Reading an antibody interface with a KTSC domain protein

The target is a KTSC domain-containing protein from Alphaproteobacteria: MPSTAISRIEYEPGTGTLDVRFQDSGRLYRYYDVPERVYAAFRKSVSKGRFFNDHIRDRYDFAHISADGPGRAAA

The starting design is an antibody Fv with these chains: VH: EVQLQQSGTVLARPGASVKMSCKASGYTFTSRYLHWVKQRPGQGLEWIGTIFPGDGDTSYNQKFKGKAKLTAVTSASTAYMEVSSLTNEDSAVYYCTRRDYGADGLFYYWGQGTSVTVSS VL: DVLMTQTPLSLPVSLGDQASISCRSSQSLLSSLGNNLLEWYLQKPGQSPKLLIYKASNRASGVPDRFSGSGSGTDFTLKISRVEAEDLGVYYCFQHNKGRTFGGGTKLEIK

Backbone model:
């Protein structure tokens, strides 16, 4: 079950790229073409998890971004 | 496989309008911005604007406000650009383009272009 | 508006030469996340443009490693270590940190 507890939110206005990292899984999801106005509302929301589920999860395309652990750069 | 298929060559008169199309396939049309780019012979590339077909949100290069109008028909997975009040400066190849999912480049997938010639 | 200046406008080369193309912006292209939102495109005659480099230095899929991008902020360079016939065409830089602006282009051509 993916947690809606979000540990980090990062946004790049020039691309509309929204990165969301979930607390429990540690997984990073990259959402594409998210307007700056949506990010601004997300940042200001009282519940990040609820806002994400209501306004982001099913509206914008995304990819799961694999996280590399320490030492994987040599592979 | 993402594909952007553009409408055919147009010969138009000064003062007229042209509406060209970009039919998208291989992705969820409503969930990605589609961009339009103009190329005049010998004058390089210009970004015209973009549309989010899911809600019709548009953003334009200020130079093209009032000149270009972007729309989309989601049931047909087709974006349109209308260029109005044509002059010789509107003679160009027009591309639709969109970004790659796995790289952050904005213009990874390109249509083949629509050539517009405004006869003097 | 962000202005983009490419130099040179025309770059005649012999096959096998190194080529270097400069792109300068009137404002910093460094995003809030620390990425340089600067791209390079190649357009061969009769073709649509093709993405070569994104984020100033990352090669797009399928782009040979003889292409390299460097620079940060306002000064950027595209280098081709050994020019091949398939590299001939017009190169454009493109910024998308504030608005979206192409450079004027650099034509890479045989002497």
């Amino acid at each position: 079950m993916p947690s809606t507890a979000i540990s980090r939110i990062e946004y790049e206005p020039g691309t509309g790229t929204l990165d969301v990292r979930f607390q429990d899984s540690g997984r990073l999801y990259r959402y594409y073409d998210v307007p700056e106005r949506v990010y601004a509302a997300f940042r200001k929301s009282v519940s990040k998890g609820r806002f994400f589920n209501d306004h982001i999860r099913d509206r914008y395309d995304f990819a799961h971004i694999s996280a590399d652990g320490p030492g994987r750069a040599a592979a | 496989e993402v594909q952007l298929q553009q409408s055919g060559t147009v010969l138009a008169r000064p003062g007229a309008s042209v509406k060209m199309s970009c039919k998208a396939s291989g992705y969820t049309f409503t969930s990605r911005y589609l961009h339009w780019v103009k190329q005049r012979p010998g004058q390089g590339l210009e970004w015209i604007g973009t549309i989010f077909p899911g809600d019709g949100d548009t953003s334009y290069n200020q130079k093209f406000k009032g000149k270009a109008k972007l729309t989309a028909v989601t049931s047909a997975s087709t974006a349109y650009m209308e260029v109005s009040s044509l002059t010789n400066e509107d003679s160009a190849v027009y591309y639709c383009t969109r970004r790659d999912y796995g790289a952050d480049g904005l213009f990874y997938y390109w249509g083949q272009g629509t050539s517009v010639t405004v006869s003097s | 508006d962000v202005l983009m200046t490419q130099t040179p406008l025309s770059l005649p080369v012999s096959l096998g030469d190194q080529a270097s193309i400069s792109c300068r912006s009137s404002q910093s292209l460094l995003s809030s996340l620390g990425n340089n939102l600067l791209e390079w495109y190649l357009q061969k005659p009769g073709q649509s443009p093709k993405l070569l480099i994104y984020k100033a230095s990352n090669r797009a899929s399928g782009v040979p490693d003889r292409f390299s991008g460097s620079g940060s902020g306002t000064d950027f360079t595209l280098k081709i270590s050994r020019v091949e016939a398939e590299d001939l065409g017009v190169y454009y830089c493109f910024q998308h940190n504030k608005g979206r602006t192409f450079g004027g282009g650099t034509k890479l051509e045989i002497k």

All structures here are predicted, and every outcome is computed from them rather than measured. Residues are numbered sequentially along each chain, not by an antibody convention.

At the start, the light chain covers the target from Glu10 to Gly14, with Ser31 and Asn35 hydrogen-bonding to target Glu12. The heavy chain supplies salt bridges: its Arg32 pairs with target Asp61, its Arg99 with Asp33, and its Asp55 with Arg37 and Arg59. Each variant is compared with the template, the best design so far.

What happens with leucine in place of light-chain His96, in CDR-L3?

Result: The modelled interface improves, and this variant becomes the template. Histidine's hydrogen bond to the backbone of target Gly14 gives way to a glancing contact with Gly14 and Thr15. Light-chain Leu37 now meets Thr15 too, while heavy-chain Arg99 loses its bonds to target Asp33 and the Thr15 backbone. Nonpolar cover around Thr15 may outweigh those losses.

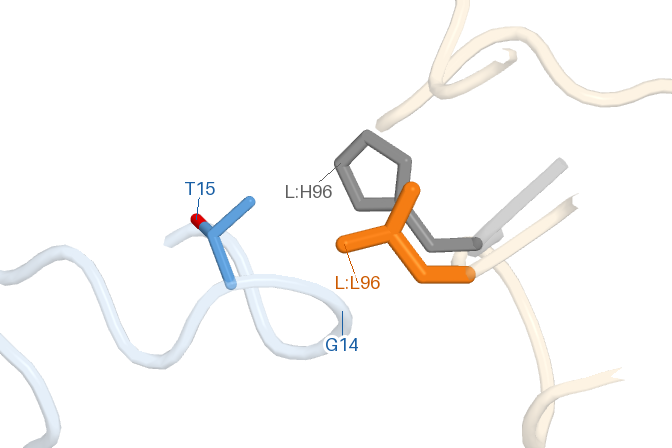
Leucine in place of light-chain His96 near target Gly14 and Thr15, with the old side chain gray, the new one orange and target residues blue. The close-ups each come from a single predicted structure, whose polar contacts are dashed; the description keeps to bonds found in a majority of the models.

And leucine in place of light-chain Arg100, in the same loop?

Result: Predicted affinity falls sharply, and no reliable binding arrangement emerges. Arginine hydrogen-bonds to the backbone of target Gly14. A leucine side chain cannot, so this bond may be an anchor.

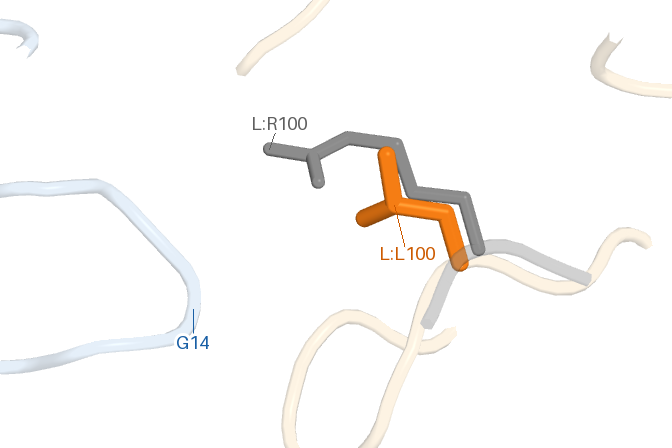
Leucine in place of light-chain Arg100 by target Gly14, with the variant overlaid on the template's pose.

What follows from three heavy-chain mutations together: asparagine in place of Ser31, phenylalanine in place of Asp55 and serine in place of Gly102?

Result: The modelled interaction gets stronger, and all three enter the template. Position 55, in CDR-H2, trades a salt bridge with target Arg37 for a ring lying against Pro35, Arg37 and Val38, and heavy-chain Phe52 also reaches Pro35. Position 31 gives up its hydrogen bond to target Asp61 and only brushes Arg59 and Tyr60. Ser102 grazes target Ala75, where glycine had no lasting contact. The new hydrophobic packing is a plausible cause, but credit cannot be divided among the three.

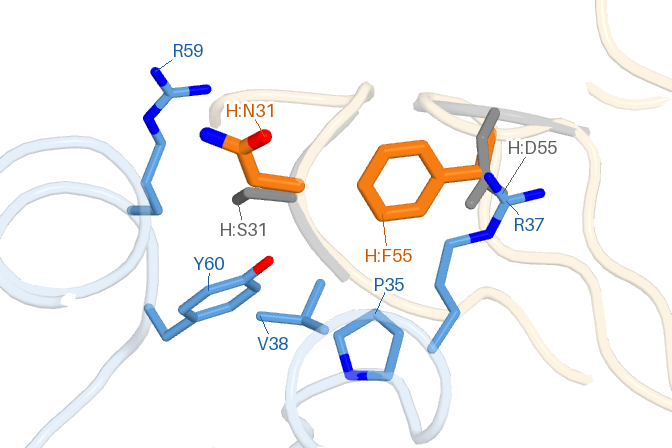
Phenylalanine in place of heavy-chain Asp55 and asparagine in place of Ser31 near target Pro35, Arg37, Val38, Arg59 and Tyr60, with the old binder overlaid on the new pose.

How does leucine fare in place of light-chain Ser31, in CDR-L1?

Result: It is predicted to be strongly deleterious, and the complex can no longer be modelled with confidence. Serine sits against target Glu12 and hydrogen-bonds to it. Leucine probably crowds that carboxylate while offering it no donor.

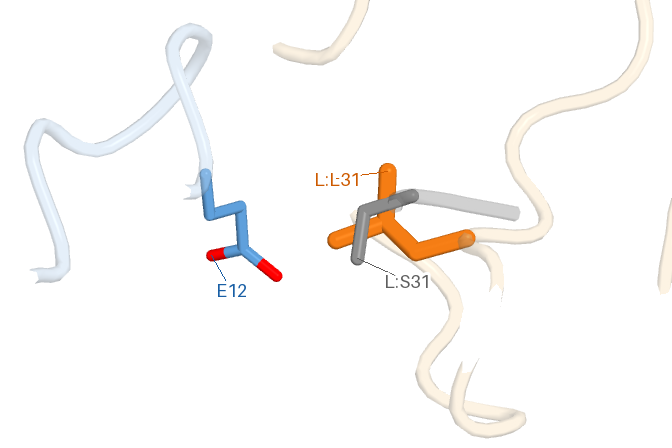
Leucine in place of light-chain Ser31 beside target Glu12, with the variant overlaid on the template's pose.

What about serine in place of heavy-chain Asp57, in CDR-H2?

Result: The modelled interface deteriorates greatly. In the template, Asp57 forms a salt bridge with target Arg37, whereas neutral serine keeps no consistent contact. The arginine appears to need an acidic partner.

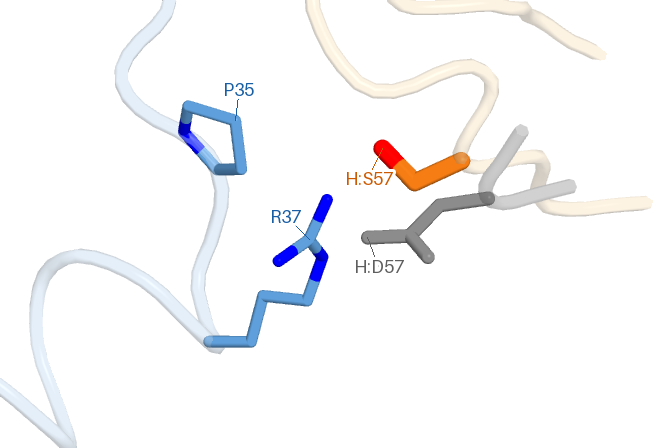
Serine in place of heavy-chain Asp57 near target Pro35 and Arg37.

Suppose alanine stands in place of heavy-chain Tyr33, in CDR-H1?

Result: This variant is expected to be a weaker binder. Tyrosine rests on target Asp33 and Pro35. Alanine still touches Asp33 and hydrogen-bonds to it through the backbone, but misses Pro35. The antibody repositions, and heavy-chain Phe55 leaves target Pro35 and Arg37, suggesting that the tyrosine ring helps seat its neighbours.

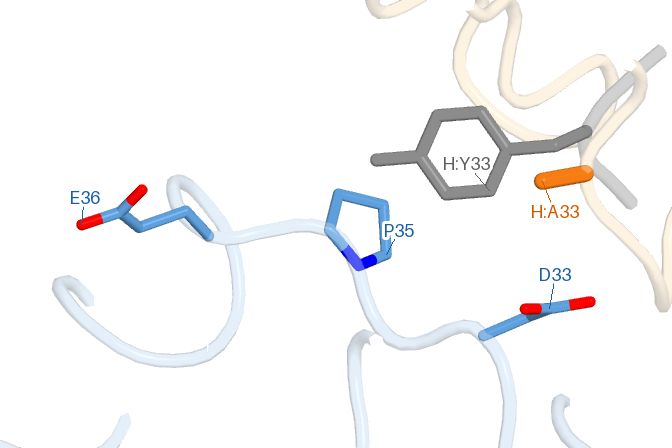
Alanine in place of heavy-chain Tyr33 near target Asp33, Pro35 and Glu36.

What does glutamine do in place of heavy-chain Phe55?

Result: Predicted affinity falls steeply. Glutamine keeps the contact with target Arg37 but loses Pro35 and Val38. Those nonpolar side chains seem better served by a broad ring than by a polar amide.

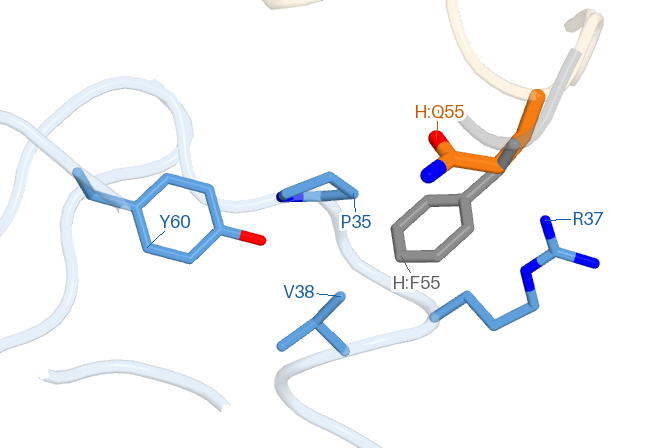
Glutamine in place of heavy-chain Phe55 near target Pro35, Arg37, Val38 and Tyr60.

What if heavy-chain CDR-H3 takes serine in place of Asp100, threonine in place of Tyr101 and proline in place of Leu106?

Result: The combination is predicted to be severely deleterious, leaving no trustworthy pose. In the template, Asp100 lies near the like charge of target Asp61, Tyr101 contacts target Tyr32 and Ala75, and Leu106 skims Ala75. Losing the ring or constraining the loop with proline could outweigh any relief of repulsion, but the mutations are not separated.

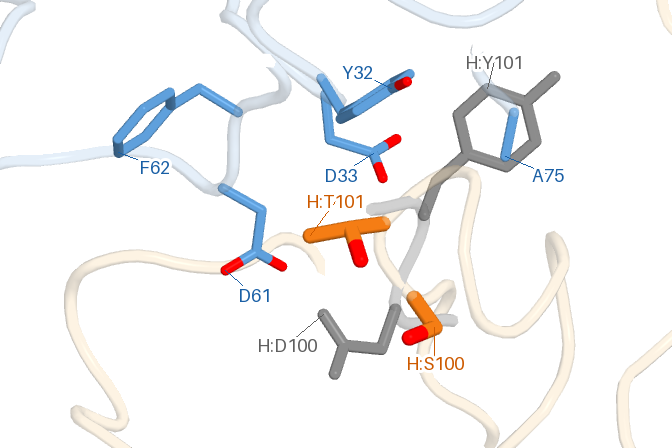
Serine in place of heavy-chain Asp100 and threonine in place of Tyr101 near target Tyr32, Asp33, Asp61, Phe62 and Ala75, with the variant overlaid on the template's pose.

What comes of leucine in place of light-chain Lys55, in CDR-L2?

Result: Predicted affinity rises, and the mutation joins the template. Lysine hydrogen-bonds to the backbone of target Ala74 and Ala75, but it also brings a positive charge close to Arg30. Leucine makes no persistent contact, while heavy-chain Tyr101 gains packing and a backbone hydrogen bond with target Asp61. Removing the repulsion may be worth more than the lost bonds.

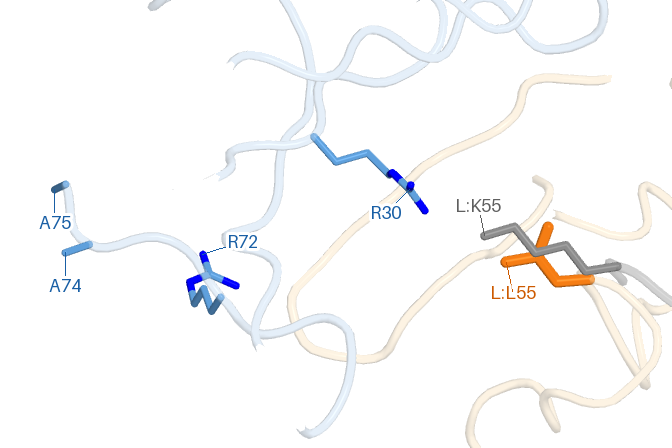
Leucine in place of light-chain Lys55 near target Arg30, Arg72, Ala74 and Ala75.

How about serine in place of heavy-chain Ala103, in CDR-H3?

Result: The mutation is predicted to be neutral, and the template stands. Neither residue holds a contact with the target, so the added hydroxyl apparently finds no partner there.

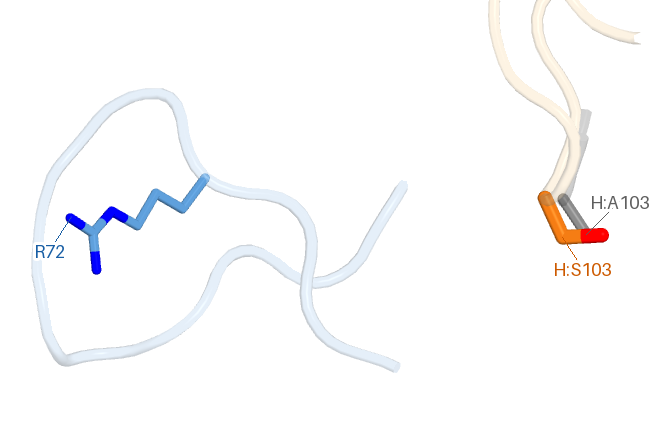
Serine in place of heavy-chain Ala103, shown with target Arg72.

What is the effect of glycine in place of heavy-chain Asp57?

Result: The modelled interaction gets much weaker. The salt bridge to target Arg37 disappears and the binder moves, with heavy-chain Arg32, Phe52 and Tyr101 losing contacts along target Arg59 to Asp61. Since serine also fares poorly, the missing carboxylate is a likelier cause than glycine's flexibility alone.

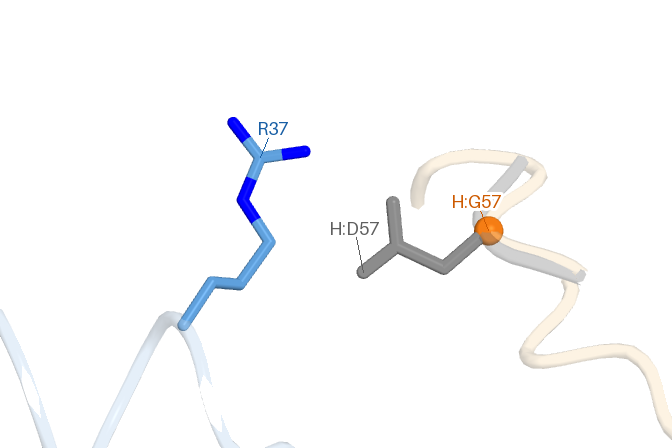
Glycine in place of heavy-chain Asp57 near target Arg37.

And aspartate in place of heavy-chain Ala103?

Result: Predicted affinity is essentially unchanged, and alanine stays. Like alanine and serine, aspartate forms no stable contact, so this position seems to lie outside the working interface.

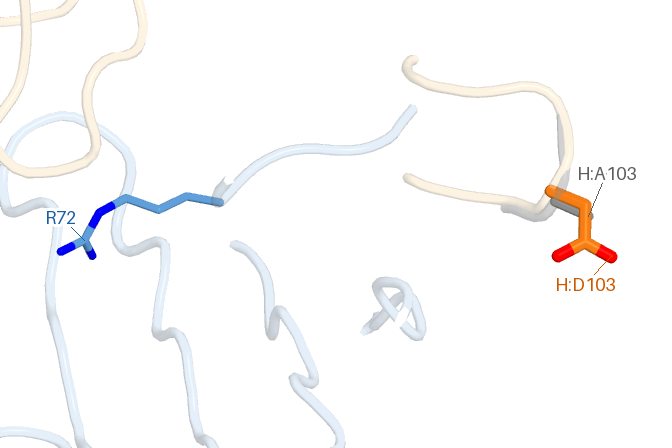
Aspartate in place of heavy-chain Ala103, shown with target Arg72.

What happens with leucine in place of heavy-chain Tyr33, tyrosine in place of heavy-chain Gly105 and lysine in place of light-chain Leu33?

Result: This is expected to be a far weaker binder. Heavy-chain position 33 keeps target Asp33 but loses Pro35, and position 105 stays unengaged. Light-chain Leu33 spans target Glu10, Glu12, Thr17 and Asp19. Lysine retains Glu12 and forms a salt bridge with Asp19, but also approaches the positive Arg30. The binder settles differently, and heavy-chain Phe55 slips off target Pro35 and Arg37. Lost packing and repulsion may both contribute, though no single mutation can be blamed.

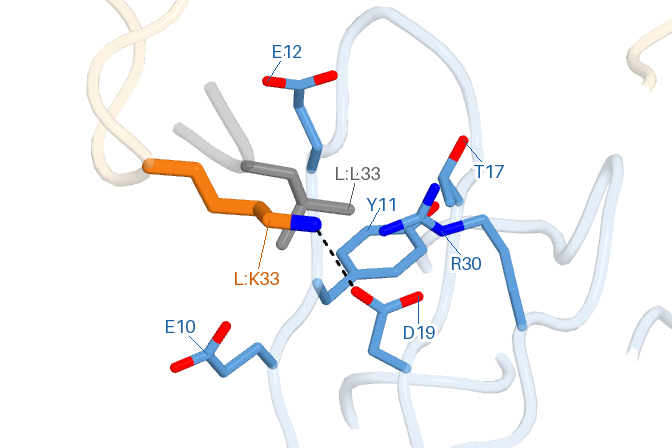
Lysine in place of light-chain Leu33 near target Glu10, Tyr11, Glu12, Thr17, Asp19 and Arg30.

What does glutamate bring in place of light-chain Asn35, in CDR-L1?

Result: The modelled interface deteriorates markedly. Asparagine hydrogen-bonds to target Glu12, whereas glutamate pairs with Arg30. Light-chain Ser31 and Ser32 lose their hydrogen bonds to target Glu12 and the Tyr11 backbone, and heavy-chain Arg99 loses its salt bridge to target Asp33. One new ion pair apparently cannot repay a disrupted network.

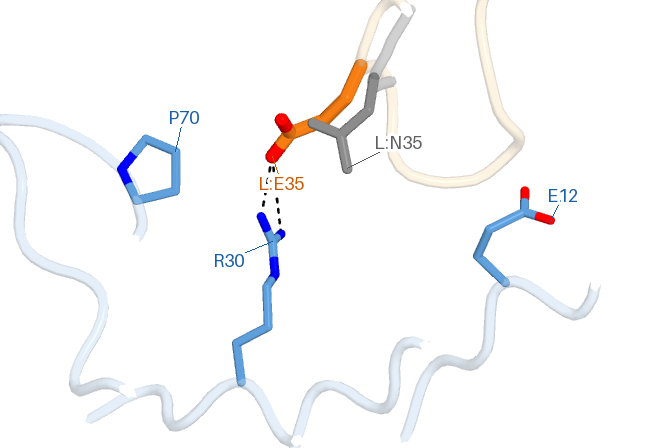
Glutamate in place of light-chain Asn35 near target Glu12, Arg30 and Pro70.

How does glutamine in place of heavy-chain Phe55 behave now that the template carries light-chain Leu55?

Result: Again the modelled interaction gets far weaker. Glutamine holds target Arg37 without Pro35 or Val38, and heavy-chain Arg32, Arg99 and Tyr101 lose polar bonds elsewhere. The preference for the ring persists in both backgrounds.

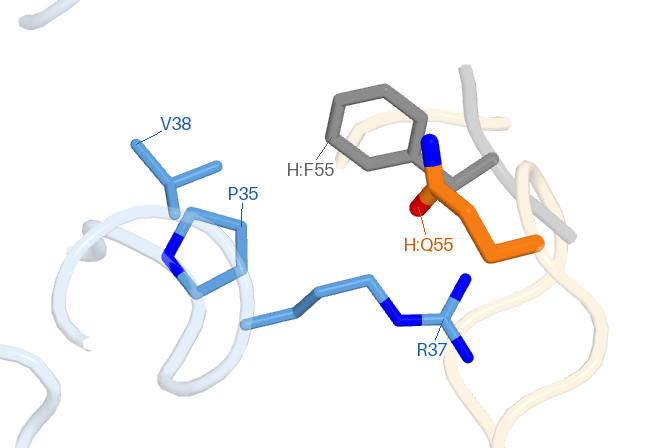
Glutamine in place of heavy-chain Phe55 near target Pro35, Arg37 and Val38.

What about isoleucine in place of heavy-chain Phe52, in CDR-H2?

Result: Predicted affinity falls a long way. Phenylalanine bridges target Pro35 and Tyr60, but isoleucine reaches only Pro35. The complex rearranges, with heavy-chain Arg32 switching its salt bridge from target Asp61 to Asp33. Hydrophobicity alone seems insufficient without the ring's reach.

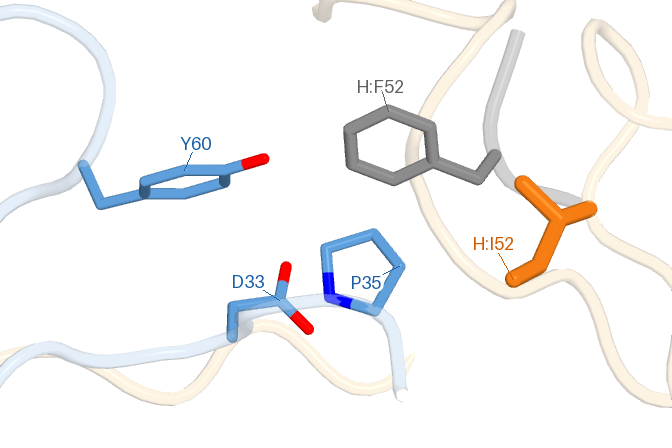
Isoleucine in place of heavy-chain Phe52 near target Asp33, Pro35 and Tyr60.

What does valine do in place of light-chain Asn97, in CDR-L3?

Result: It is predicted to be neutral and is not carried forward. Both residues only graze target Gly14, which presumably leaves little to gain or lose.

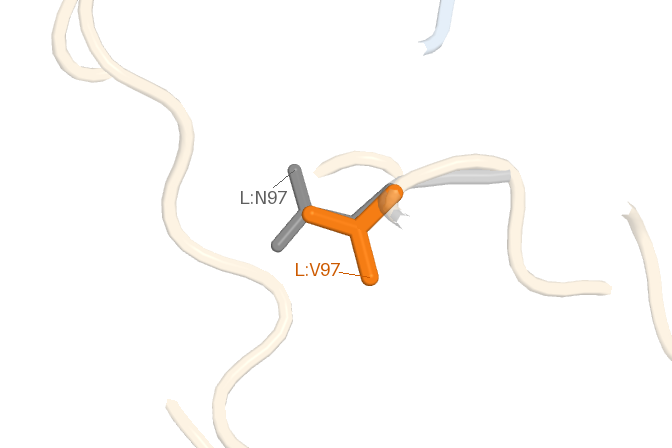
Valine in place of light-chain Asn97, with no target residue close enough to draw.

The best design overall carries heavy-chain Asn31, Phe55 and Ser102 with light-chain Leu55 and Leu96. Its interface is modelled with confidence, and it is expected to be a much stronger binder than the starting design.

Its sequences are: VH: EVQLQQSGTVLARPGASVKMSCKASGYTFTNRYLHWVKQRPGQGLEWIGTIFPGFGDTSYNQKFKGKAKLTAVTSASTAYMEVSSLTNEDSAVYYCTRRDYSADGLFYYWGQGTSVTVSS VL: DVLMTQTPLSLPVSLGDQASISCRSSQSLLSSLGNNLLEWYLQKPGQSPKLLIYLASNRASGVPDRFSGSGSGTDFTLKISRVEAEDLGVYYCFQLNKGRTFGGGTKLEIK

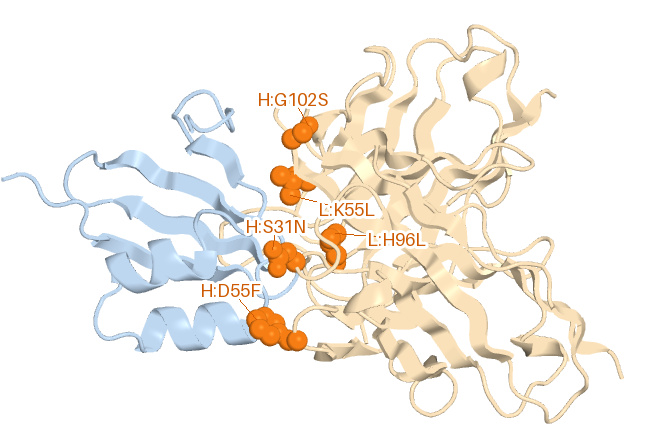
The whole final complex, with the target pale blue, the binder pale orange and side chains that differ from the start as orange spheres.

So what does this target want? On the heavy chain, the predictions favor aromatic rings at 33, 52 and 55 around target Pro35, and an acid at 57 for target Arg37. The best model also keeps heavy-chain Arg32 and Tyr101 at target Asp61, and Arg99 at Asp33, though none is tested alone. On the light chain, the predictions favor compact hydrogen-bond donors at 31 and 35 for target Glu12, arginine at 100 for the Gly14 backbone, and leucine at 96 beside Thr15.

They argue against trimming those rings, replacing those polar anchors with leucine, putting an acid at light-chain 35, or bringing positive charge near target Arg30. Heavy-chain 103 and light-chain 97 tolerate the mutations tried, with no predicted gain.